# Side-chain swaps in a minibinder against an HTH tetR-type protein

The target is an HTH tetR-type domain-containing protein from Gammaproteobacteria.

Target sequence: MRKPKITRDELLVRCSNTFRKYGFHGTTMDMLASACDLTKATFYHHYSNKEELMKDVLLWTHEKIKHNLFSIAYDEKLEPNIRLELMGKKSKKLFQEDSIGCLMGVVAIDAAYTKADLMGPIRDFLDDWALALSHVFAIKFGEIEAKQIARQLVAEYEGAILMARIYNDATMIEKVTEKALMKLNAVAA

Starting binder: SELEDIIEDLQAMKEEVMDEIEEVESSDDDDEDDEEKIDDLADILFILDDLEDIVERALAAEEAQ

Modelled complex:
């Protein structure tokens, strides 16, 4: 019996994982076709070049994370500290799987000077993450300070995700969340 | 500018290969070798895409000097 056709979501997940491992420049179209268990002819009908595939992977990843992670910040049925705790658990799960890190961080480091067109989607992703976190902190700190806290927290998550990959230790991601919860729950000075 | 000329040549070759794939696909299903032909053409296309990426990196490094 022949295998069913790969879904678009399955194709993009497998391509994303390959790019997360090897970067944009370190990944070839042949590697991507192989990761999808497709012949080159079949893969060509999905994508004919690596740059267009990467753009779609970035946009698709952003939409998935927006719905699965960033949306928690806006769930008004949850207290802010519960939102942050759930976002922290989701961040660990999303970025620690197989210890291959954050797609956005890998591509930014690998391709910043060679593929400027890829930086726009990456900035949009990071800005949306910061906006979501700022919504959580704005309940306690006001809009301006919450934006500063959130931007710094995104930077801390990206750093922790990199470190977790290098040291194979996902607790580094958990510690960022613990620190952020301490700040959110602290008594105002 | 020689690297820019190479990029243009690679892009033109990619377009020619894509045109050839379309020609093979538009023929009737009367040749079992068509799938092998398309697979070989796709392999050429992917190699050209990889070469374009390499040349673009070389151009970026040259412009940074």
């Amino acid at each position: 019996m022949r295998k069913p056709k790969i879904t678009r979501d399955e194709l993009l997940v497998r391509c994303s994982n390959t790019f997360r491992k090897y970067g944009f420049h370190g990944t070839t179209m042949d590697m991507l076709a192989s990761a999808c268990d497709l012949t080159k002819a079949t893969f060509y009908h999905h994508y004919s070049n690596k740059e267009e595939l990467m753009k779609d992977v970035l946009l698709w990843t952003h939409e998935k994370i927006k719905h699965n992670l960033f949306s928690i910040a806006y769930d008004e049925k949850l207290e802010p500290n519960i939102r942050l705790e759930l976002m922290g658990k989701k961040s660990k799960k999303l970025f620690q799987e197989d210890s291959i890190g954050c797609l956005m961080g890998v591509v930014a480091i690998d391709a910043a000077y060679t593929k400027a067109d890829l930086m726009g989607p990456i900035r949009d992703f990071l800005d949306d993450w910061a906006l979501a976190l700022s919504h959580v902190f704005a309940i306690k700190f006001g809009e301006i300070e919450a934006k500063q806290i959130a931007r710094q927290l995104v930077a801390e998550y990206e750093g922790a995700i990199l470190m977790a990959r290098i040291y194979n230790d996902a607790t580094m991601i958990e510690k960022v969340t613990e620190k952020a919860l301490m700040k959110l729950n602290a008594v105002a000075a | 500018s020689e690297l820019e000329d190479i990029i243009e040549d690679l892009q033109a070759m990619k377009e020619e290969v894509m045109d050839e794939i379309e020609e093979v696909e538009s023929s009737d299903d009367d040749d079992e070798d068509d799938e092998e032909k398309i697979d070989d053409l796709a392999d050429i296309l992917f190699i050209l895409d990889d070469l374009e990426d390499i040349v673009e990196r070389a151009l970026a490094a040259e412009e940074a000097q």

All structures and outcomes here are computed, not measured, and real binding may differ.

## Lysine 14 to glutamate, leucine 45 to phenylalanine

This pair of swaps appears detrimental to predicted binding. In the starting design, which is the first parent, Lys14 on helix 1 only grazes the target's Asn49, while Leu45 on helix 2 rests against the target's Tyr44 and Ser48. The mutant has no reliable bound arrangement, so the charge reversal and the added bulk cannot be judged separately.

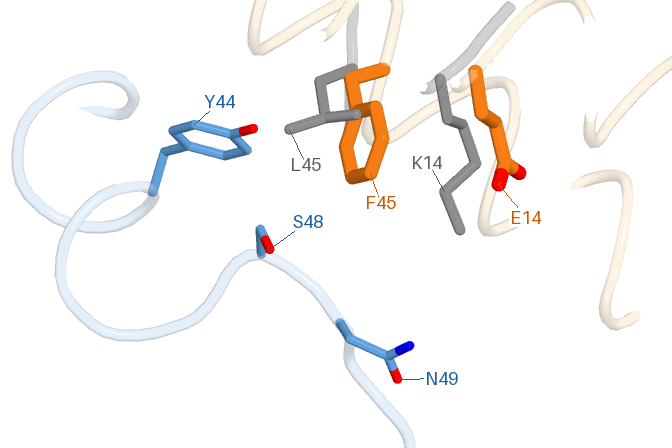
Binder swaps lysine 14 to glutamate and leucine 45 to phenylalanine, with old side chains gray, new ones orange, and target Tyr44, Ser48 and Asn49 blue. These views use one predicted model apiece and draw its polar contacts as dashes; the discussion ignores those that don't recur across predictions.

## Isoleucine 38 to valine, aspartate 39 to glutamate

The Val38/Glu39 mutant is a keeper: it is predicted to bind better and becomes the parent. On helix 2, the smaller Val38 still touches the target's Ala41. Glu39 keeps the aspartate's hydrogen bonds to the backbone of target Lys40 and Ala41, but now leans on Lys40 instead of Ala41. Its extra reach may suit that long, positive side chain, though either swap could supply the gain.

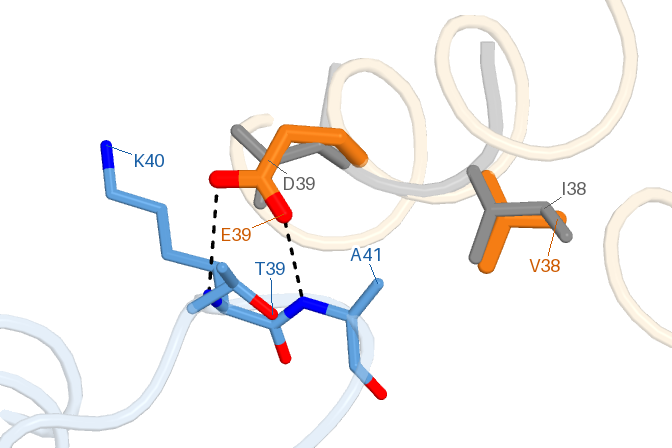
Isoleucine 38 to valine and aspartate 39 to glutamate, beside target Thr39, Lys40 and Ala41.

## Phenylalanine 46 to isoleucine, alanine 60 to aspartate

With Ile46 and Asp60 in place, predicted binding falls sharply. The parent's Phe46, midway along helix 2, nestles among target Met29, Lys40, Phe43 and Tyr44, and its Ala60 meets target Thr114. The mutant cannot be placed with confidence. A short, branched isoleucine probably fills the ring's space poorly, although the new charge at 60 may also hurt.

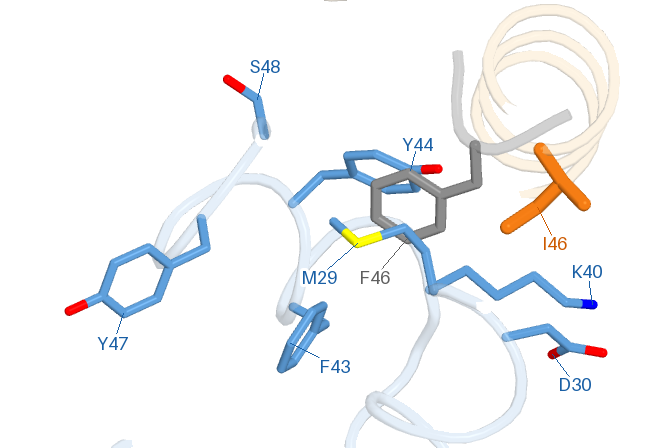
Phenylalanine 46 to isoleucine, with target Met29, Lys40, Phe43 and Tyr44.

## Aspartate 53 to phenylalanine, alanine 60 to glycine

The Phe53/Gly60 mutant is expected to bind worse, and its position on the target is uncertain. The parent's Asp53, on helix 2, hydrogen-bonds to target His25 and forms a salt bridge with target Lys50. Phenylalanine can do neither, a plausible source of the loss. Gly60 also removes the methyl group that meets target Thr114.

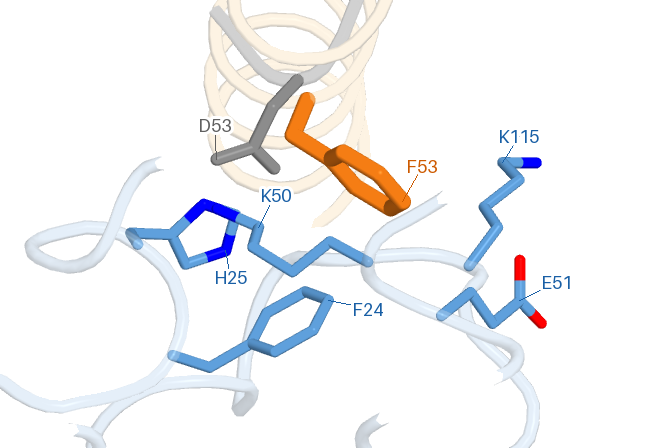
Aspartate 53 to phenylalanine, near target His25 and Lys50.

## Methionine 18 to phenylalanine, aspartate 43 to histidine

Built from the parent, the Phe18/His43 mutant is the weaker binder in the prediction. Phe18, on helix 1, lies against target Tyr44 as methionine does. His43, on helix 2, still touches target Lys40 but gives up the aspartate's salt bridge. The binder's Glu39 pairs with that lysine instead, apparently without making up the difference.

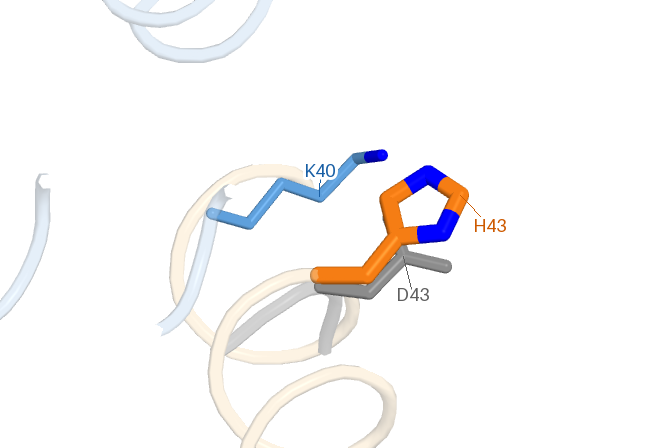
Aspartate 43 to histidine, beside target Lys40.

## Leucine 45 to methionine, aspartate 49 to glycine

When Met45 and Gly49 are introduced, the modelled complex is weaker. Met45 holds on to target Tyr44 but loses Ser48. Gly49 gives up the aspartate's contact with target Asn49 and its hydrogen bond to the backbone of target Lys50. The binder's Met18 also leaves target Tyr44, while Ala42 reaches it and Asp50 settles against target Thr28. Thinner packing may explain the loss, as may glycine's tendency to loosen a helix.

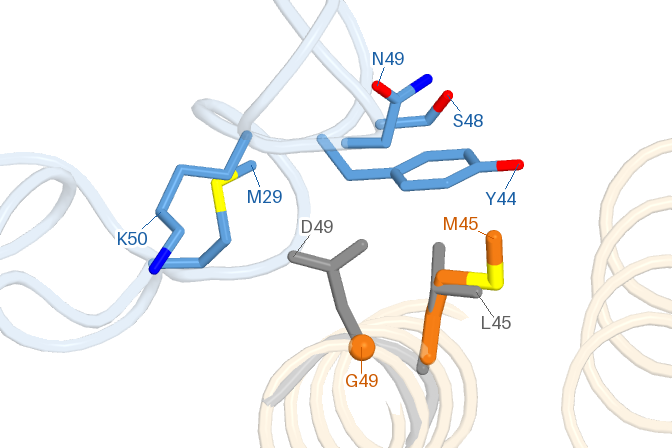
Leucine 45 to methionine and aspartate 49 to glycine, with target Tyr44, Ser48, Asn49 and Lys50.

## Methionine 18 to tryptophan, aspartate 49 to leucine

These swaps appear inconsequential for predicted binding, although the binder shifts. Trp18 extends from target Tyr44 to Ala41 and His45, and Leu49 trades the aspartate's contacts for packing against target Met29 and Tyr44. The binder's Phe46 also reaches target Asp30. Meanwhile its Ile21, Glu25 and Val38 lose target Tyr44, His45 and Ala41, respectively. Gains and losses seem to cancel, and the parent stays.

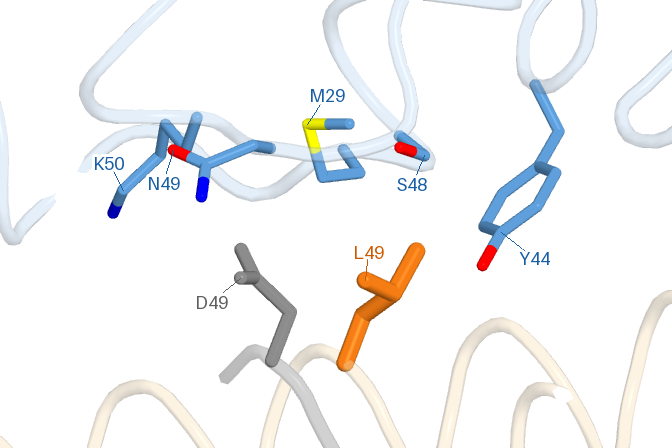
Aspartate 49 to leucine, with target Met29, Tyr44, Asn49 and Lys50.

## Aspartate 43 to methionine, leucine 45 to tyrosine

The Met43/Tyr45 mutant is one to drop: it is predicted to bind far worse and finds no convincing placement. Methionine, like histidine earlier, cannot keep Asp43's salt bridge to target Lys40, which suggests that this charge matters. Tyr45 also brings a ring and a hydroxyl to where leucine meets target Tyr44 and Ser48, and its share of the loss is unknown.

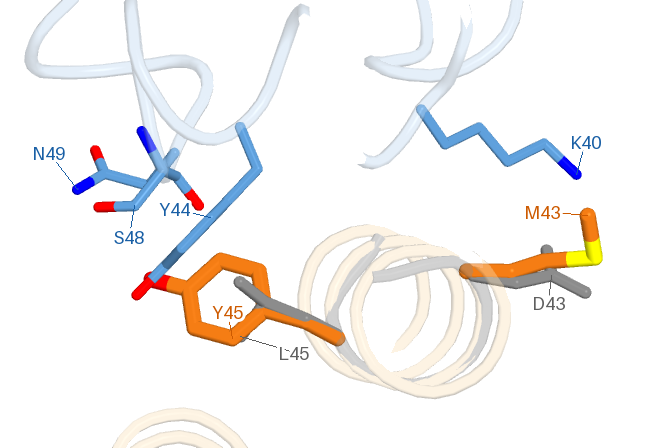
Aspartate 43 to methionine and leucine 45 to tyrosine, overlaid on the parent's pose near target Lys40, Tyr44 and Ser48.

## Glutamate 25 to tyrosine, aspartate 50 to glutamine

With Tyr25 and Gln50 in place, predicted binding falls steeply, leaving no trustworthy complex. The parent's Glu25, on helix 1, hydrogen-bonds to target His45, whereas its Asp50, on helix 2, only brushes target Thr28. Both swaps remove an acid, and a bulky tyrosine may be badly shaped to keep the hydrogen bond.

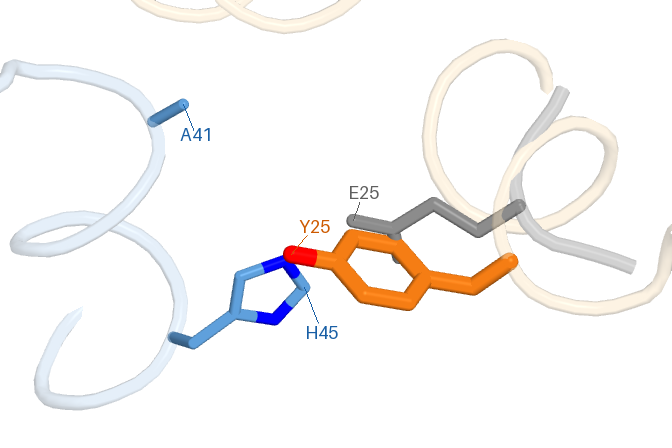
Glutamate 25 to tyrosine, overlaid on the parent's pose near target Ala41 and His45.

## Isoleucine 21 to lysine, alanine 60 to glycine

The Lys21/Gly60 mutant is expected to bind much worse, and the model cannot settle on how it sits. The parent's Ile21 gives target Tyr44 a nonpolar partner on helix 1. A charged lysine probably suits that ring less well, though the methyl lost beside target Thr114 is a second variable.

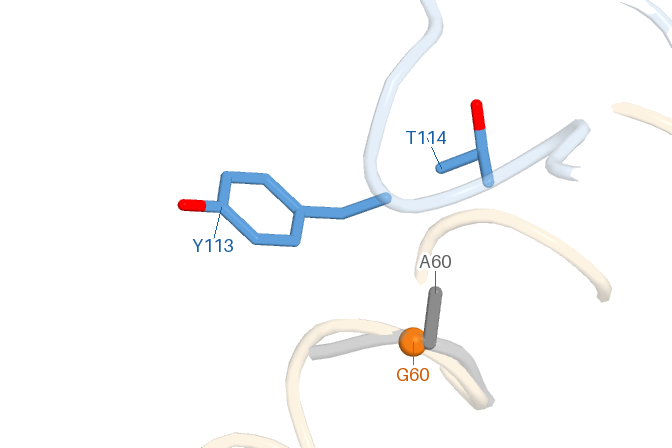
Alanine 60 to glycine, overlaid on the parent's pose near target Tyr113 and Thr114.

## Glutamate 25 to histidine, alanine 42 to glycine

Compared with the parent, the His25/Gly42 mutant is by far the weaker predicted binder, with no dependable docked structure. Again a ring replaces the acid that bonds to target His45, hinting that a carboxylate is preferred. However, Gly42 also removes a methyl that touches target Lys40, and it may destabilize helix 2.

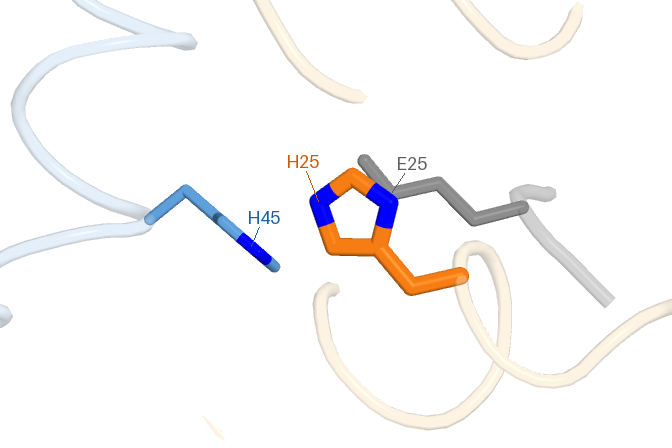
Glutamate 25 to histidine, beside target His45.

## Phenylalanine 46 to tyrosine, alanine 60 to glycine

When Tyr46 and Gly60 are introduced, the modelled complex is about as tight, so the parent stays. Tyr46 keeps the ring's contacts with target Met29, Lys40, Phe43 and Tyr44, reaches Ser48, and adds hydrogen bonds to the backbone of Tyr44 and Tyr47. Gly60 hardly meets target Thr114.

Since glycine is tolerated here, suspicion for the earlier Gly60 losses moves toward Phe53 and Lys21, although Tyr46 could be masking a cost.

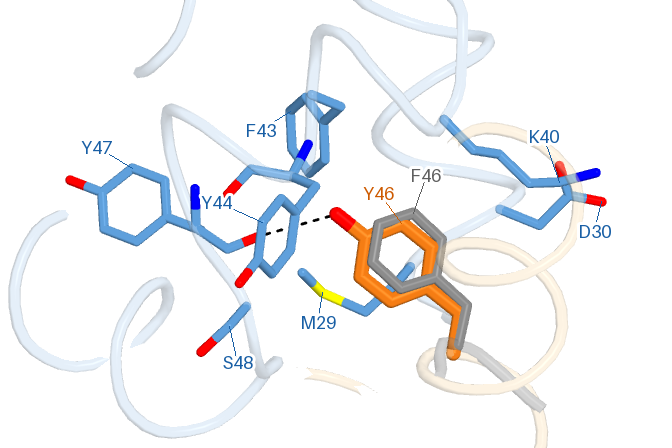
Phenylalanine 46 to tyrosine, with target Met29, Lys40, Phe43, Tyr44, Tyr47 and Ser48.

## Leucine 45 to phenylalanine, arginine 57 to glutamine

This pair appears beneficial to predicted binding, and the mutant becomes the parent. Phe45 covers target Tyr44 and Ser48 as leucine does, perhaps more fully. Gln57, late in helix 2, keeps the arginine's contact with target His25, loses Thr114, and removes a positive charge. The binder's Asp49 lets go of target Asn49 and Lys50, so those contacts look dispensable.

The contacts do not reveal which swap helps. Phe45 also features in the first mutant, so the loss there may owe more to Glu14 or to the different parent.

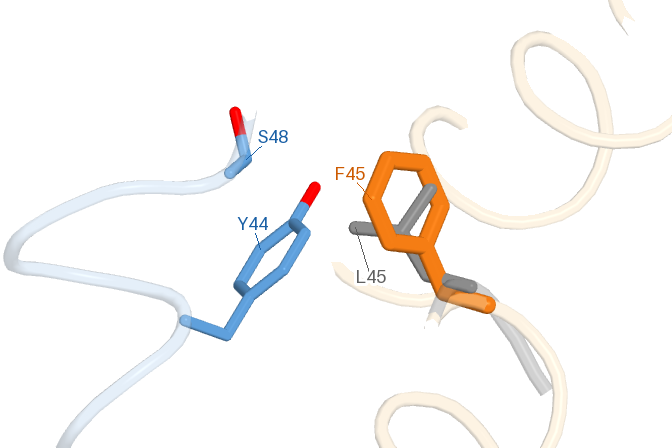
Leucine 45 to phenylalanine, beside target Tyr44 and Ser48.

## Glutamate 25 to aspartate, isoleucine 47 to lysine

The Asp25/Lys47 mutant is a keeper, predicted to bind better, and takes over as parent. Asp25 is shorter but remains an acid and still hydrogen-bonds to target His45. Where Ile47 on helix 2 has no lasting contact, Lys47 forms a salt bridge with target Asp30. The binder's Glu39 gains target Thr39, and its Phe46 gains Asp30.

Like charges also approach: binder Lys47 nears target Lys40, and binder Asp43 nears target Asp30. The new bridge plausibly outweighs these repulsions, though neither swap is tested alone.

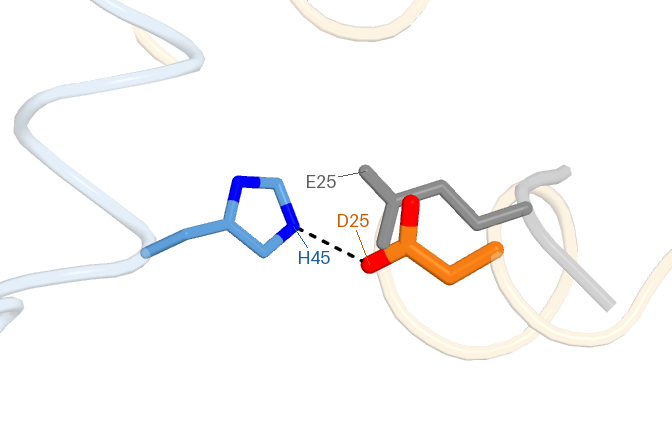
Glutamate 25 to aspartate, beside target His45.

## Lysine 14 to methionine, glutamate 15 to aspartate

With Met14 and Asp15 in place, predicted binding falls a long way and the binder's placement becomes unreliable. Neither helix 1 position steadily touches the target in the parent, so contacts do not explain this. Both mutants lacking Lys14 fare poorly, which might reflect a role within the binder's own fold.

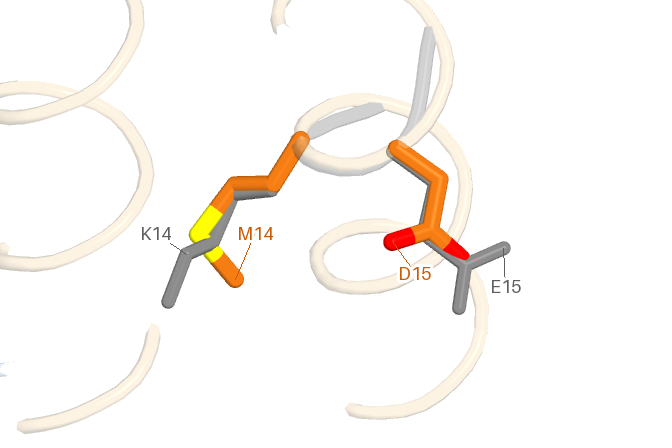
Lysine 14 to methionine and glutamate 15 to aspartate, overlaid on the parent's pose with no target residue close by.

## Leucine 3 to phenylalanine, aspartate 28 to glycine

The Phe3/Gly28 mutant is expected to bind about as well, and the parent stays. Position 3 starts helix 1 and position 28 lies in the binder's loop. Neither engages the target before or after, which probably explains the indifference.

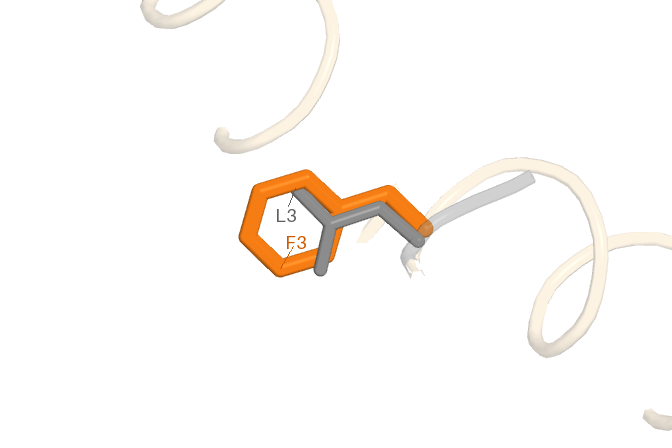
Leucine 3 to phenylalanine, with no target residue close by.

## Leucine 3 to phenylalanine, aspartate 5 to glutamate

Built from the same parent, the Phe3/Glu5 mutant is neither stronger nor weaker in the prediction, and is not carried forward. Both positions remain clear of the target, and glutamate preserves the charge, so this end of helix 1 seems tolerant.

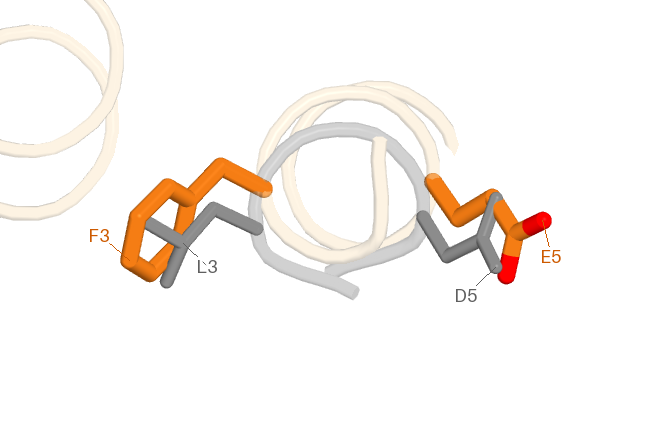
Leucine 3 to phenylalanine and aspartate 5 to glutamate, with no target residue close by.

## Phenylalanine 46 to leucine, aspartate 50 to serine

When Leu46 and Ser50 are introduced, the modelled complex is far weaker and its geometry uncertain. The parent's Phe46 touches target Met29, Asp30, Lys40, Phe43 and Tyr44. Mutants with leucine or isoleucine here lose heavily while the tyrosine mutant holds level, suggesting that the site needs an aromatic ring. Still, Asp50 rests on target Thr28, and both mutants replacing it also fare badly.

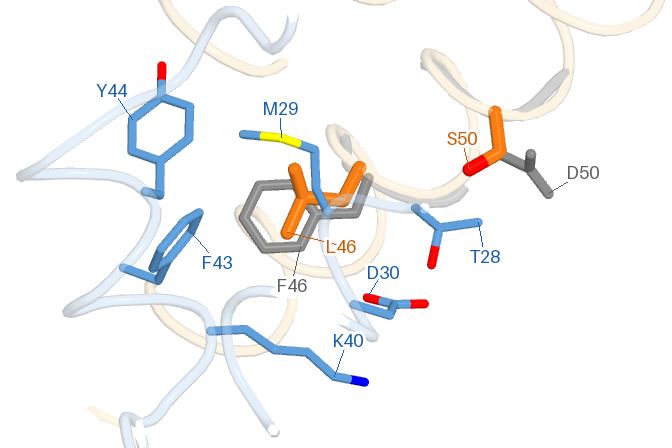
Phenylalanine 46 to leucine and aspartate 50 to serine, overlaid on the parent's pose near target Thr28, Met29, Lys40, Phe43 and Tyr44.

## The best design

The best design is the Asp25/Lys47 mutant, which inherits Val38, Glu39, Phe45 and Gln57. It is predicted to bind far better than the start, with a confidently modelled interface.

Final binder: SELEDIIEDLQAMKEEVMDEIEEVDSSDDDDEDDEEKVEDLADIFFKLDDLEDIVEQALAAEEAQ

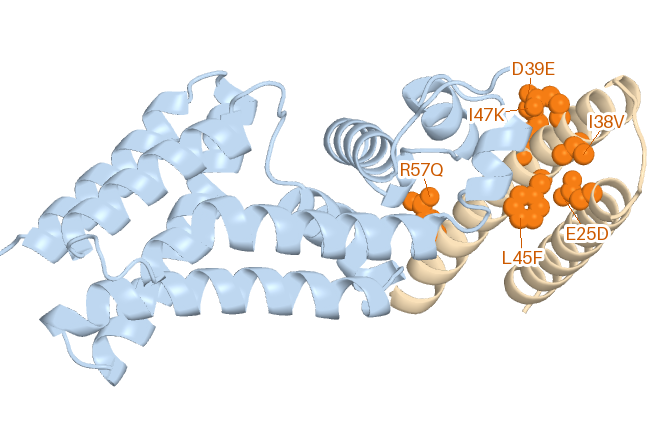
The final complex, with the target pale blue, the binder pale orange, and side chains that differ from the start as orange spheres.

## What this target wants from a binder

The predictions favor an aromatic core on helix 2. Binder position 46 does best with phenylalanine or tyrosine among target Met29, Lys40, Phe43 and Tyr44. Phe45 and the nonpolar Ile21 also cover the target's Tyr44, while the small Val38 and Ala42 fit against its Ala41 and Lys40.

Around this core, they favor matched polar partners. Binder Glu39 bonds to the backbone of target Lys40 and Ala41, Asp43 pairs with Lys40, and Lys47 with Asp30. An acid at binder position 25 meets target His45. Farther along, binder Asp50 rests on target Thr28, Asp53 engages His25 and Lys50, Glu56 pairs with Lys115, and Gln57 touches His25.

The predictions argue against aliphatic side chains at binder position 46, lysine at 21, glycine at 42 or 49, removing the acids at 25, 43, 50 or 53, and replacing Lys14. Because every swap comes with a partner, these are inferences about positions, firmest where different mutants agree.